Substitutions in an antibody Fv against HypA

The target is the hydrogenase maturation factor HypA from Actinomycetes: MHELSICGAIAGIVTERAGDRRVRTVYLQVGQLRQVVPDTLVYCWSLVTADTALDGSRIAVERIAARITCRTCAATREMGDVPSFLCTACAGTDIDVVAGEEFLITSLELAEA

The starting Fv, with its heavy and light chains each numbered sequentially, is: VH: QVQLVQSGAEVKKPGSSVKVSCKASGGYDLFAIISWVRQAPGQGLEWMGWILSFDGTTNYAQKFQGRVIITADESSNTAYMELNSLKSEDTAVYYCAKSRRSYRGGPDGRRDLDFAIWGQGTMVTVSS VL: DIVLTQTPLSLPVSLGDQASISCRSSQSLLDSNGNNYLHWYLQKPGQSPKLLIYKASRRFSGVPDRFSGSGSGTDFTLKISRVEAEDLGVYFCSQSLEEGTATFGAGTKLELK

The predicted pose of the binder on its target:
Amino acid sequence: MHELSICGAIAGIVTERAGDRRVRTVYLQVGQLRQVVPDTLVYCWSLVTADTALDGSRIAVERIAARITCRTCAATREMGDVPSFLCTACAGTDIDVVAGEEFLITSLELAEA
Amino acid sequence: QVQLVQSGAEVKKPGSSVKVSCKASGGYDLFAIISWVRQAPGQGLEWMGWILSFDGTTNYAQKFQGRVIITADESSNTAYMELNSLKSEDTAVYYCAKSRRSYRGGPDGRRDLDFAIWGQGTMVTVSS
Amino acid sequence: DIVLTQTPLSLPVSLGDQASISCRSSQSLLDSNGNNYLHWYLQKPGQSPKLLIYKASRRFSGVPDRFSGSGSGTDFTLKISRVEAEDLGVYFCSQSLEEGTATFGAGTKLELK
């Protein structure tokens, strides 16, 4: 139900920002490391918005792959499906996460009121 | 890429209140941590408190507990800091600042206070 | 309450000099995970502070590699290998060991001789 609570928060924010205007699409960027399933988020959006001013709107989720940079050898890579905070080039553990922690509402597609 | 733009300078009388705004540009970060930090003329930096965007949770420095109120307005992507019962010692530049990492959640989640993005500052002068 | 003591309070330099600034904490800033919650900022004249170093030794994005941080526990150092004109200003250390709180050192002014 983590996704359901998140959708509730997004709906509140979007309703405040849209005012009287109808929302068609909510655009999100969601990082791999957020432990959020995009398909579940989309399903939860339909539940939260039913019978509200946001009914019929959709959520468009762009998944951002996790990327790390090794501070020891400067190698950069995507983590892949199984998260690992280990440098595959030098076995170092001094890692920067440079992408994959996003959770942004980037834009709304609105209709005229 | 995110910018924090603050409201303009204010001149206040002792005993009054001030409310400074901090508007974030770009996408709305659900898990942003926005702090307020002040700097008296010729002095160092003093952390006042923060707000977590997701649920409006706040935490205040002990010195300001009871006098500071930090809020957020989701519709405008704006955080506010209100300081009550102003004294001449409250004359300072007030900054908003965003932590480098947004709140991550979960058992290992931490509200880090390493301030990567700063507003331009708001001068508040308290004088008779 | 964690007190940070910076030395020196003023550091006159010539351009091209090596500079070293100390920050000493009243308590260890090292947590059980091996992180030191000590950070460095530069405030240029008339500007907001800018993050240079986080967690004692990690350069923030866009910070030149002439800046380096070191130390652990209670004693920390910021070094500038070759001072440039843009490096002049006041340097602050800060700590965030206690979750959700912060304190700052009094600052070190780096200025021309």

All structures and binding outcomes here are computed predictions, and none has been tested by experiment.

1. Would the heavy D29T variant be predicted to outcompete the starting design for the target? No, it would plausibly lose by a wide margin. Heavy Asp29, in CDR-H1, rests against Leu104 on a target strand. With threonine there, the binder cannot be placed reliably on the target, so there are no new contacts to compare. Aspartate may help shape the loop in a way that a β-branched residue cannot. The starting design remains the parent, the best so far on which the next variant is built.

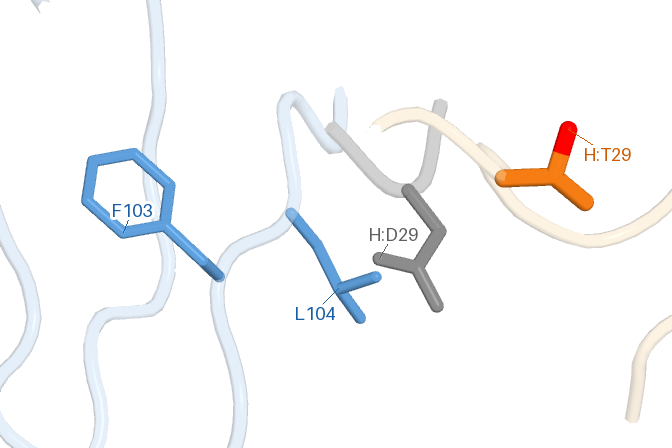
Heavy D29T, laid onto the earlier design's pose, is shown near target Phe103 and Leu104, with the old side chain gray, the new one orange and target residues blue. Throughout, dashed lines are the polar contacts of just the one model drawn; the text goes by what most predictions agree on, which may be fewer bonds.

2. Might the heavy Y28I variant be expected to bind the target more poorly? No, it should bind far better. Heavy Tyr28, in CDR-H1, lies against target Ile13 and Ile105 and makes a backbone-to-backbone hydrogen bond with Ile105. Isoleucine keeps that bond but loses the packing, so the contacts alone do not explain the gain. A smaller aliphatic side chain that favors an extended backbone may suit pairing with the target strand. This variant becomes the parent.

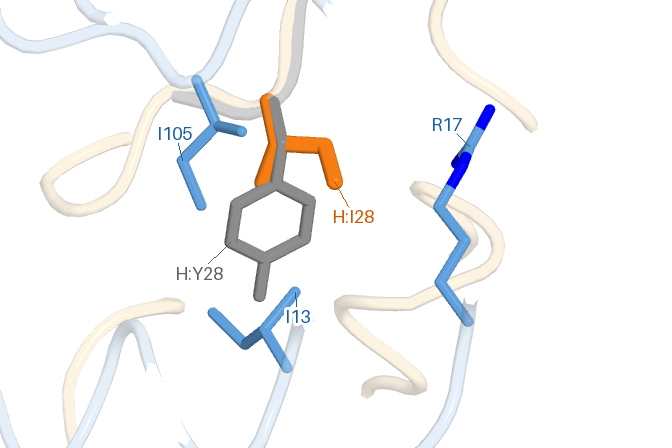
Heavy Y28I is shown with target Ile13, Arg17 and Ile105.

3. Do heavy L30I, heavy R104K and light R58K together render the binder less effective in the prediction? No, it is about equally effective. At heavy position 30 in CDR-H1, isoleucine still touches target Phe103 and Ile105, but loses leucine's contact with Ile10 and its backbone hydrogen bond to Phe103. Heavy Arg104, in CDR-H3, only grazes target Arg34 and Glu101, and lysine grazes Arg34 alone. In CDR-L2, light Lys58 behaves like the arginine, forming a salt bridge with target Asp94 while lying against the like-charged Arg71. These conservative substitutions appear tolerated as a set, and the parent stays.

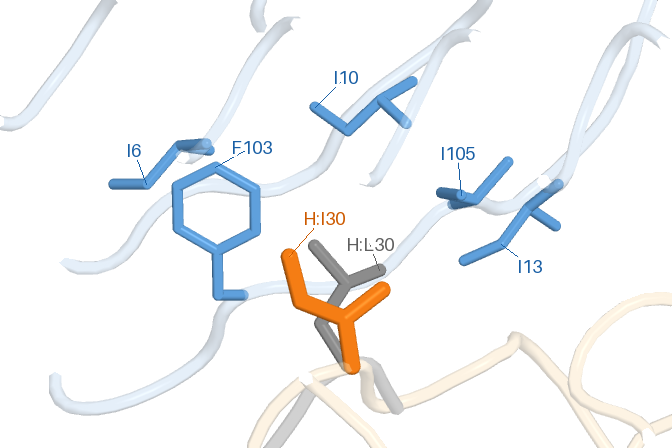
Heavy L30I is shown with target Ile6, Ile10, Ile13, Phe103 and Ile105.

4. What is the call on light R58D: keep, cut or indifferent? Indifferent, since predicted binding is about flat. Light Arg58 pairs with target Asp94 but sits close to the positive Arg71. Aspartate reverses the arrangement, pairing with Arg71 and sitting close to the negative Asp94. Either charge meets one attraction and one repulsion on this mixed patch, which probably explains the tie. The parent is unchanged.

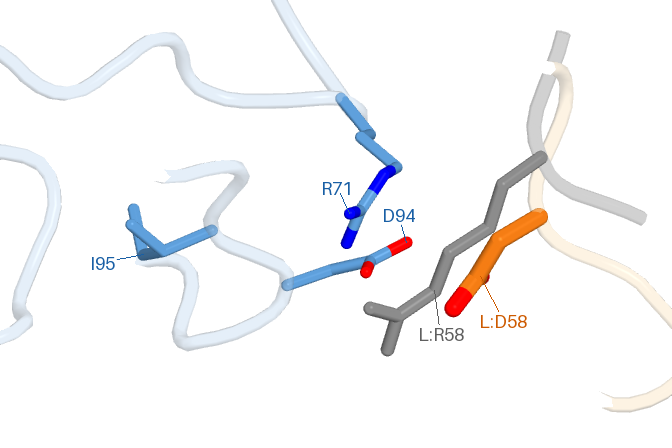
Light R58D is shown with target Arg71, Asp94 and Ile95.

5. Would the heavy S102M variant be expected to outcompete the parent? No, it would plausibly lose. Heavy Ser102, in CDR-H3, just brushes target Arg34, whereas methionine reaches over to lie against target Glu102. A long, flexible, nonpolar side chain may be a poor neighbor for these charged residues, so an added contact need not help. Serine is retained.

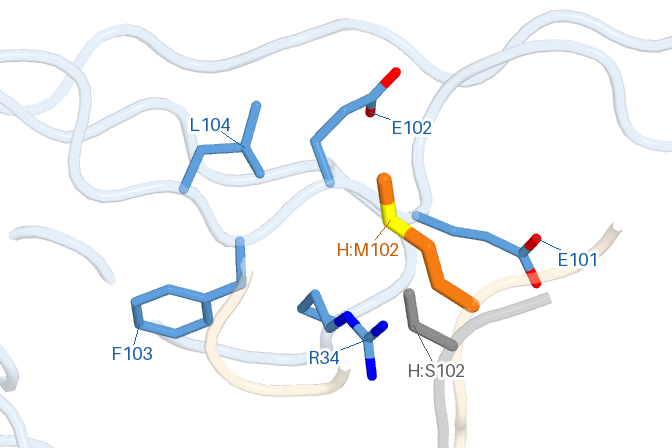
Heavy S102M is shown with target Arg34, Glu101, Glu102, Phe103 and Leu104.

6. Might the heavy Y103L variant be expected to bind more poorly? No, binding should be similar. Heavy Tyr103, in CDR-H3, hydrogen-bonds to target Arg34 through its backbone, and leucine does the same. The aromatic ring therefore seems to contribute little. The parent keeps its tyrosine.

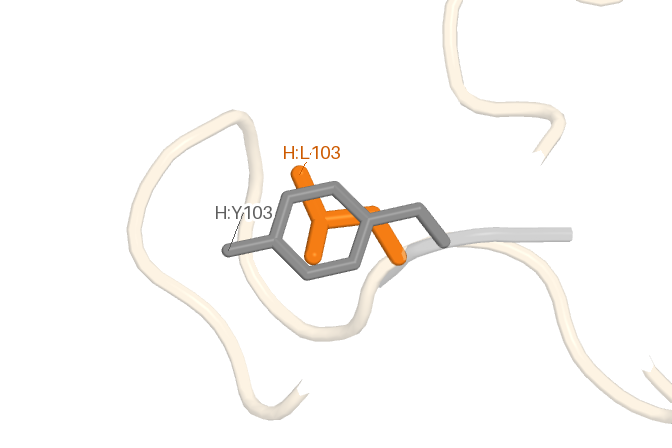
Heavy Y103L is shown, with no target residue close enough to be drawn.

7. Does heavy P107D render the binder less effective in the model? No, it is predicted to bind more effectively. Neither proline nor aspartate at this CDR-H3 position keeps up any contact with the target, so direct contacts do not account for the result. Freeing the backbone or adding a negative charge to this arginine-rich loop might help indirectly. This variant becomes the parent.

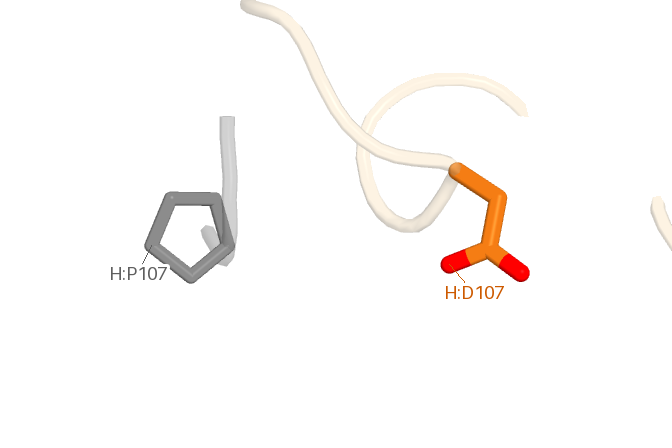
Heavy P107D is shown with the old binder laid onto the new pose and no target residue near enough to be drawn.

8. Should heavy I28P be kept, cut or treated with indifference? Cut, because predicted binding worsens greatly. Heavy Ile28 makes the backbone hydrogen bond with target Ile105, and with proline the model finds no dependable placement for the binder. Proline has no amide hydrogen to donate and restricts the backbone, so it plausibly disrupts the strand pairing that both tyrosine and isoleucine allow. Isoleucine stays.

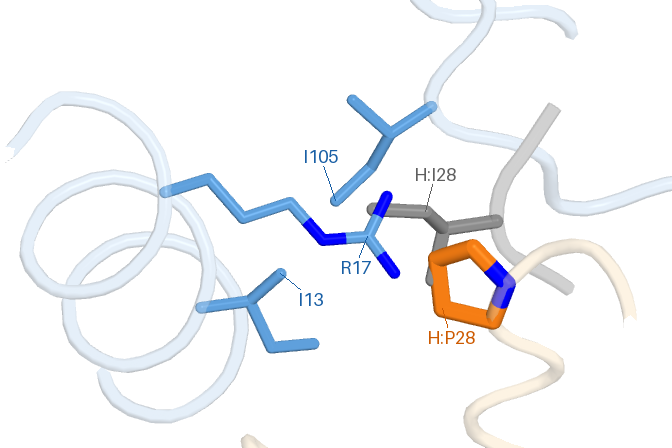
Heavy I28P is shown with target Ile13, Arg17 and Ile105.

9. Would the heavy F54V variant be predicted to outcompete the parent? Plausibly not, as they look evenly matched. Heavy Phe54, in CDR-H2, leans on Ile6 and Ala9 of a target helix, while the shorter valine only skims Ala9. Losing this hydrophobic packing has little apparent cost, which suggests that it is secondary. The parent keeps phenylalanine.

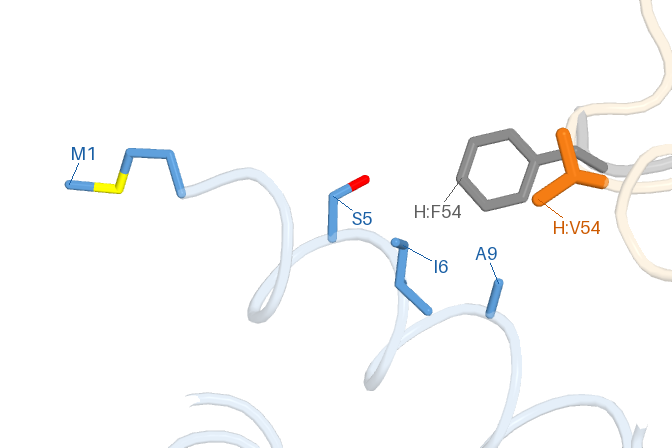
Heavy F54V is shown with target Met1, Ser5, Ile6 and Ala9.

10. Might a variant with heavy I28Y, heavy R104N and light R58E be expected to bind more poorly? Yes, far poorer binding is expected. Heavy Tyr28 keeps the backbone bond and again lies against target Ile13 and Ile105. Heavy Asn104 gives up the packing that arginine makes with target Glu101 in this parent, and only grazes Arg34. Light Arg58 now bridges to target Asp96, and glutamate trades that for a bridge to Arg71 and a position near the like-charged Asp94. Heavy Glu74, in the framework, also comes close to the negative target Glu16. Tyrosine is a likely contributor, since this reverses the substitution of variant 2, but the three effects cannot be separated. None is carried forward.

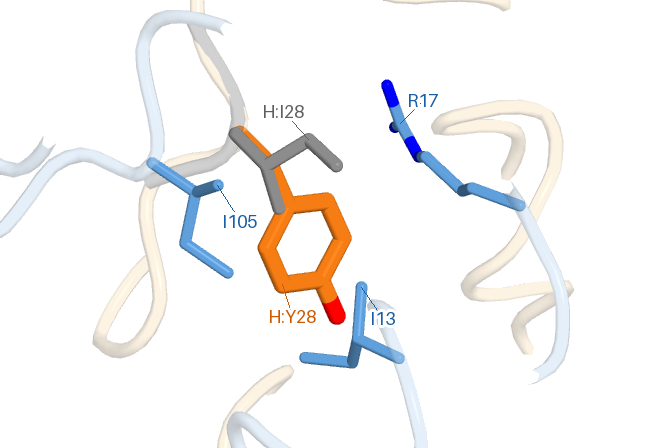
Heavy I28Y is shown with target Ile13, Arg17 and Ile105.

11. Does heavy D29Y render the binder less effective in the prediction? Yes, far less effective. Tyrosine rests against target Leu104 just as heavy Asp29 does, so the contacts offer no explanation. Threonine and tyrosine differ greatly in size, yet both fare badly here, which points to a need for aspartate's charge or its influence on loop shape. Aspartate stays.

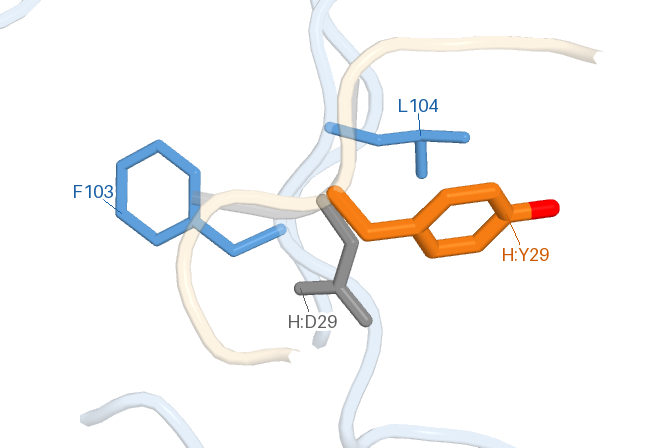
Heavy D29Y is shown with target Phe103 and Leu104.

12. Is heavy G105A one to keep, one to cut or a matter of indifference? It is indifferent, with modelled binding about flat. Heavy Gly105, in CDR-H3, makes only glancing contact with target Met1, and alanine has no lasting contact at all. This position seems to lie at the fringe of the interface, with room for a methyl group. The parent is unchanged.

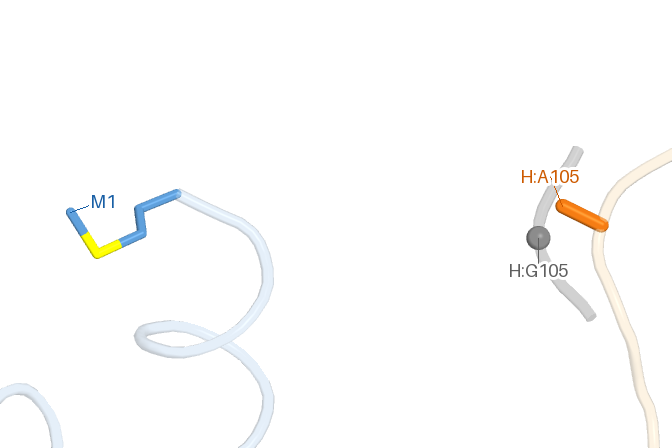
Heavy G105A is shown with target Met1.

13. Would a variant with heavy R101Y, light Y54F and light R58K be expected to outcompete the parent? No, it would plausibly lose. Heavy Arg101, in CDR-H3, forms a salt bridge with target Glu101, while tyrosine merely brushes Glu101 and Arg34. Light Tyr54, in the framework, hydrogen-bonds to target Asp96, and phenylalanine, lacking the hydroxyl, loses contact. Light Lys58 lacks arginine's bridge to Asp96 and only skims Arg71 and Asp94. Elsewhere, light Arg59 gains a backbone hydrogen bond to target Arg71, and heavy Tyr103 loses its bond to target Arg34. The net loss of polar pairings probably explains the decline, though no single substitution can be blamed. The parent stays.

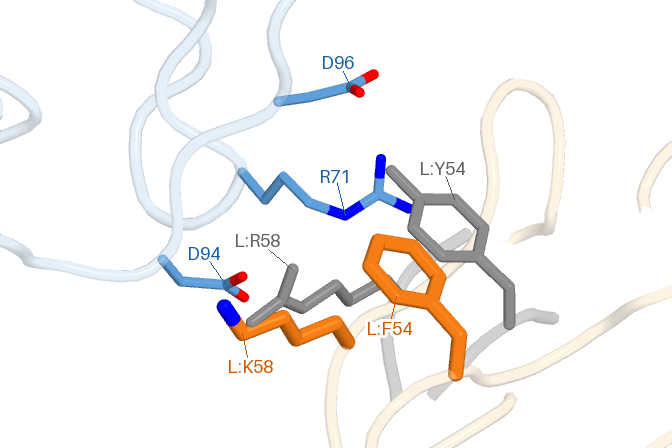
Light R58K and light Y54F are shown with target Arg71, Asp94 and Asp96.

14. Might a variant with heavy G27P, heavy S102P and light R58T be expected to bind more poorly? No, it should bind better. In CDR-H1, heavy Gly27 only skims target Leu104, Ile105 and Thr106, whereas proline settles against Leu104 and Thr106. Heavy Pro102 replaces serine's faint touch on target Arg34 with packing against Glu101. Unlike the methionine tried there, proline is compact and may steady the loop. Light Thr58 gives up the bridge to target Asp96, but hydrogen-bonds to Arg71 without any charge repulsion. In addition, heavy Ile28 now lies against target Ile105, light Tyr54 sits snugly against Asp96, and the backbone of light Lys55 bonds to Arg71. The credit belongs to the set, and all three substitutions are carried forward.

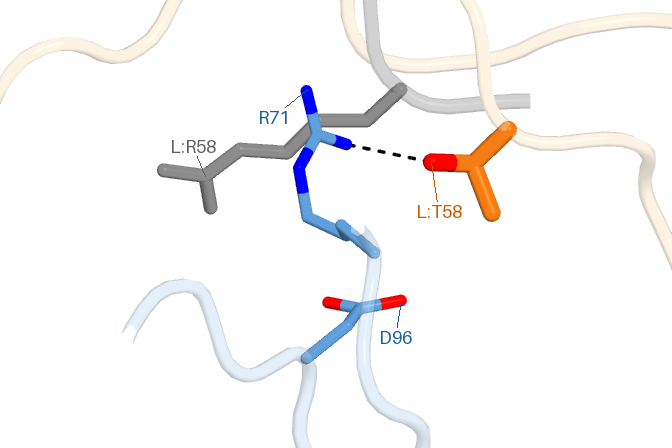
Light R58T is shown with target Arg71 and Asp96.

Variant 14 is the best design overall, with a confidently modelled interface and far better predicted binding than the start. It carries heavy G27P, Y28I, S102P and P107D, and light R58T.

Its sequence is: VH: QVQLVQSGAEVKKPGSSVKVSCKASGPIDLFAIISWVRQAPGQGLEWMGWILSFDGTTNYAQKFQGRVIITADESSNTAYMELNSLKSEDTAVYYCAKSRRPYRGGDDGRRDLDFAIWGQGTMVTVSS VL: DIVLTQTPLSLPVSLGDQASISCRSSQSLLDSNGNNYLHWYLQKPGQSPKLLIYKASTRFSGVPDRFSGSGSGTDFTLKISRVEAEDLGVYFCSQSLEEGTATFGAGTKLELK

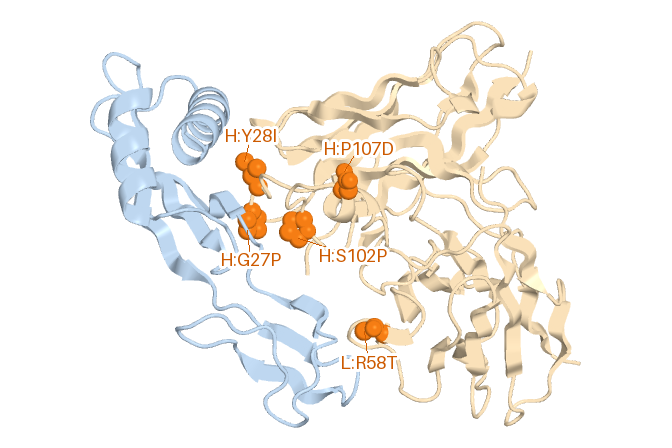
The whole final complex is shown with the target pale blue, the binder pale orange and the side chains that differ from the start as orange spheres.

Against HypA, the predictions favor a CDR-H1 that pairs with the target strand, through backbone bonds from heavy Ile28 to Ile105 and from heavy Leu30 to Phe103. Heavy position 28 does best with isoleucine, rather than bulky tyrosine or proline. Position 29 favors aspartate over threonine or tyrosine. Heavy Phe31, never varied, adds aromatic packing against target Ile6, Arg34 and Phe103.

Around this core, the favored design has a positive heavy Arg101 facing target Glu101, a hydroxyl on light Tyr54 facing Asp96, and a neutral, polar light Thr58 beside Arg71. Prolines at heavy 27 and 102 also feature, although the evidence for all five comes from combined substitutions. Aspartate at heavy 107 is preferred to proline despite making no steady contact, while heavy 54, 103 and 105 tolerate the replacements tried. The predictions argue against methionine at heavy 102, against stripping the polar partners from target Glu101 and Asp96 together, and above all against disturbing heavy Ile28 and Asp29.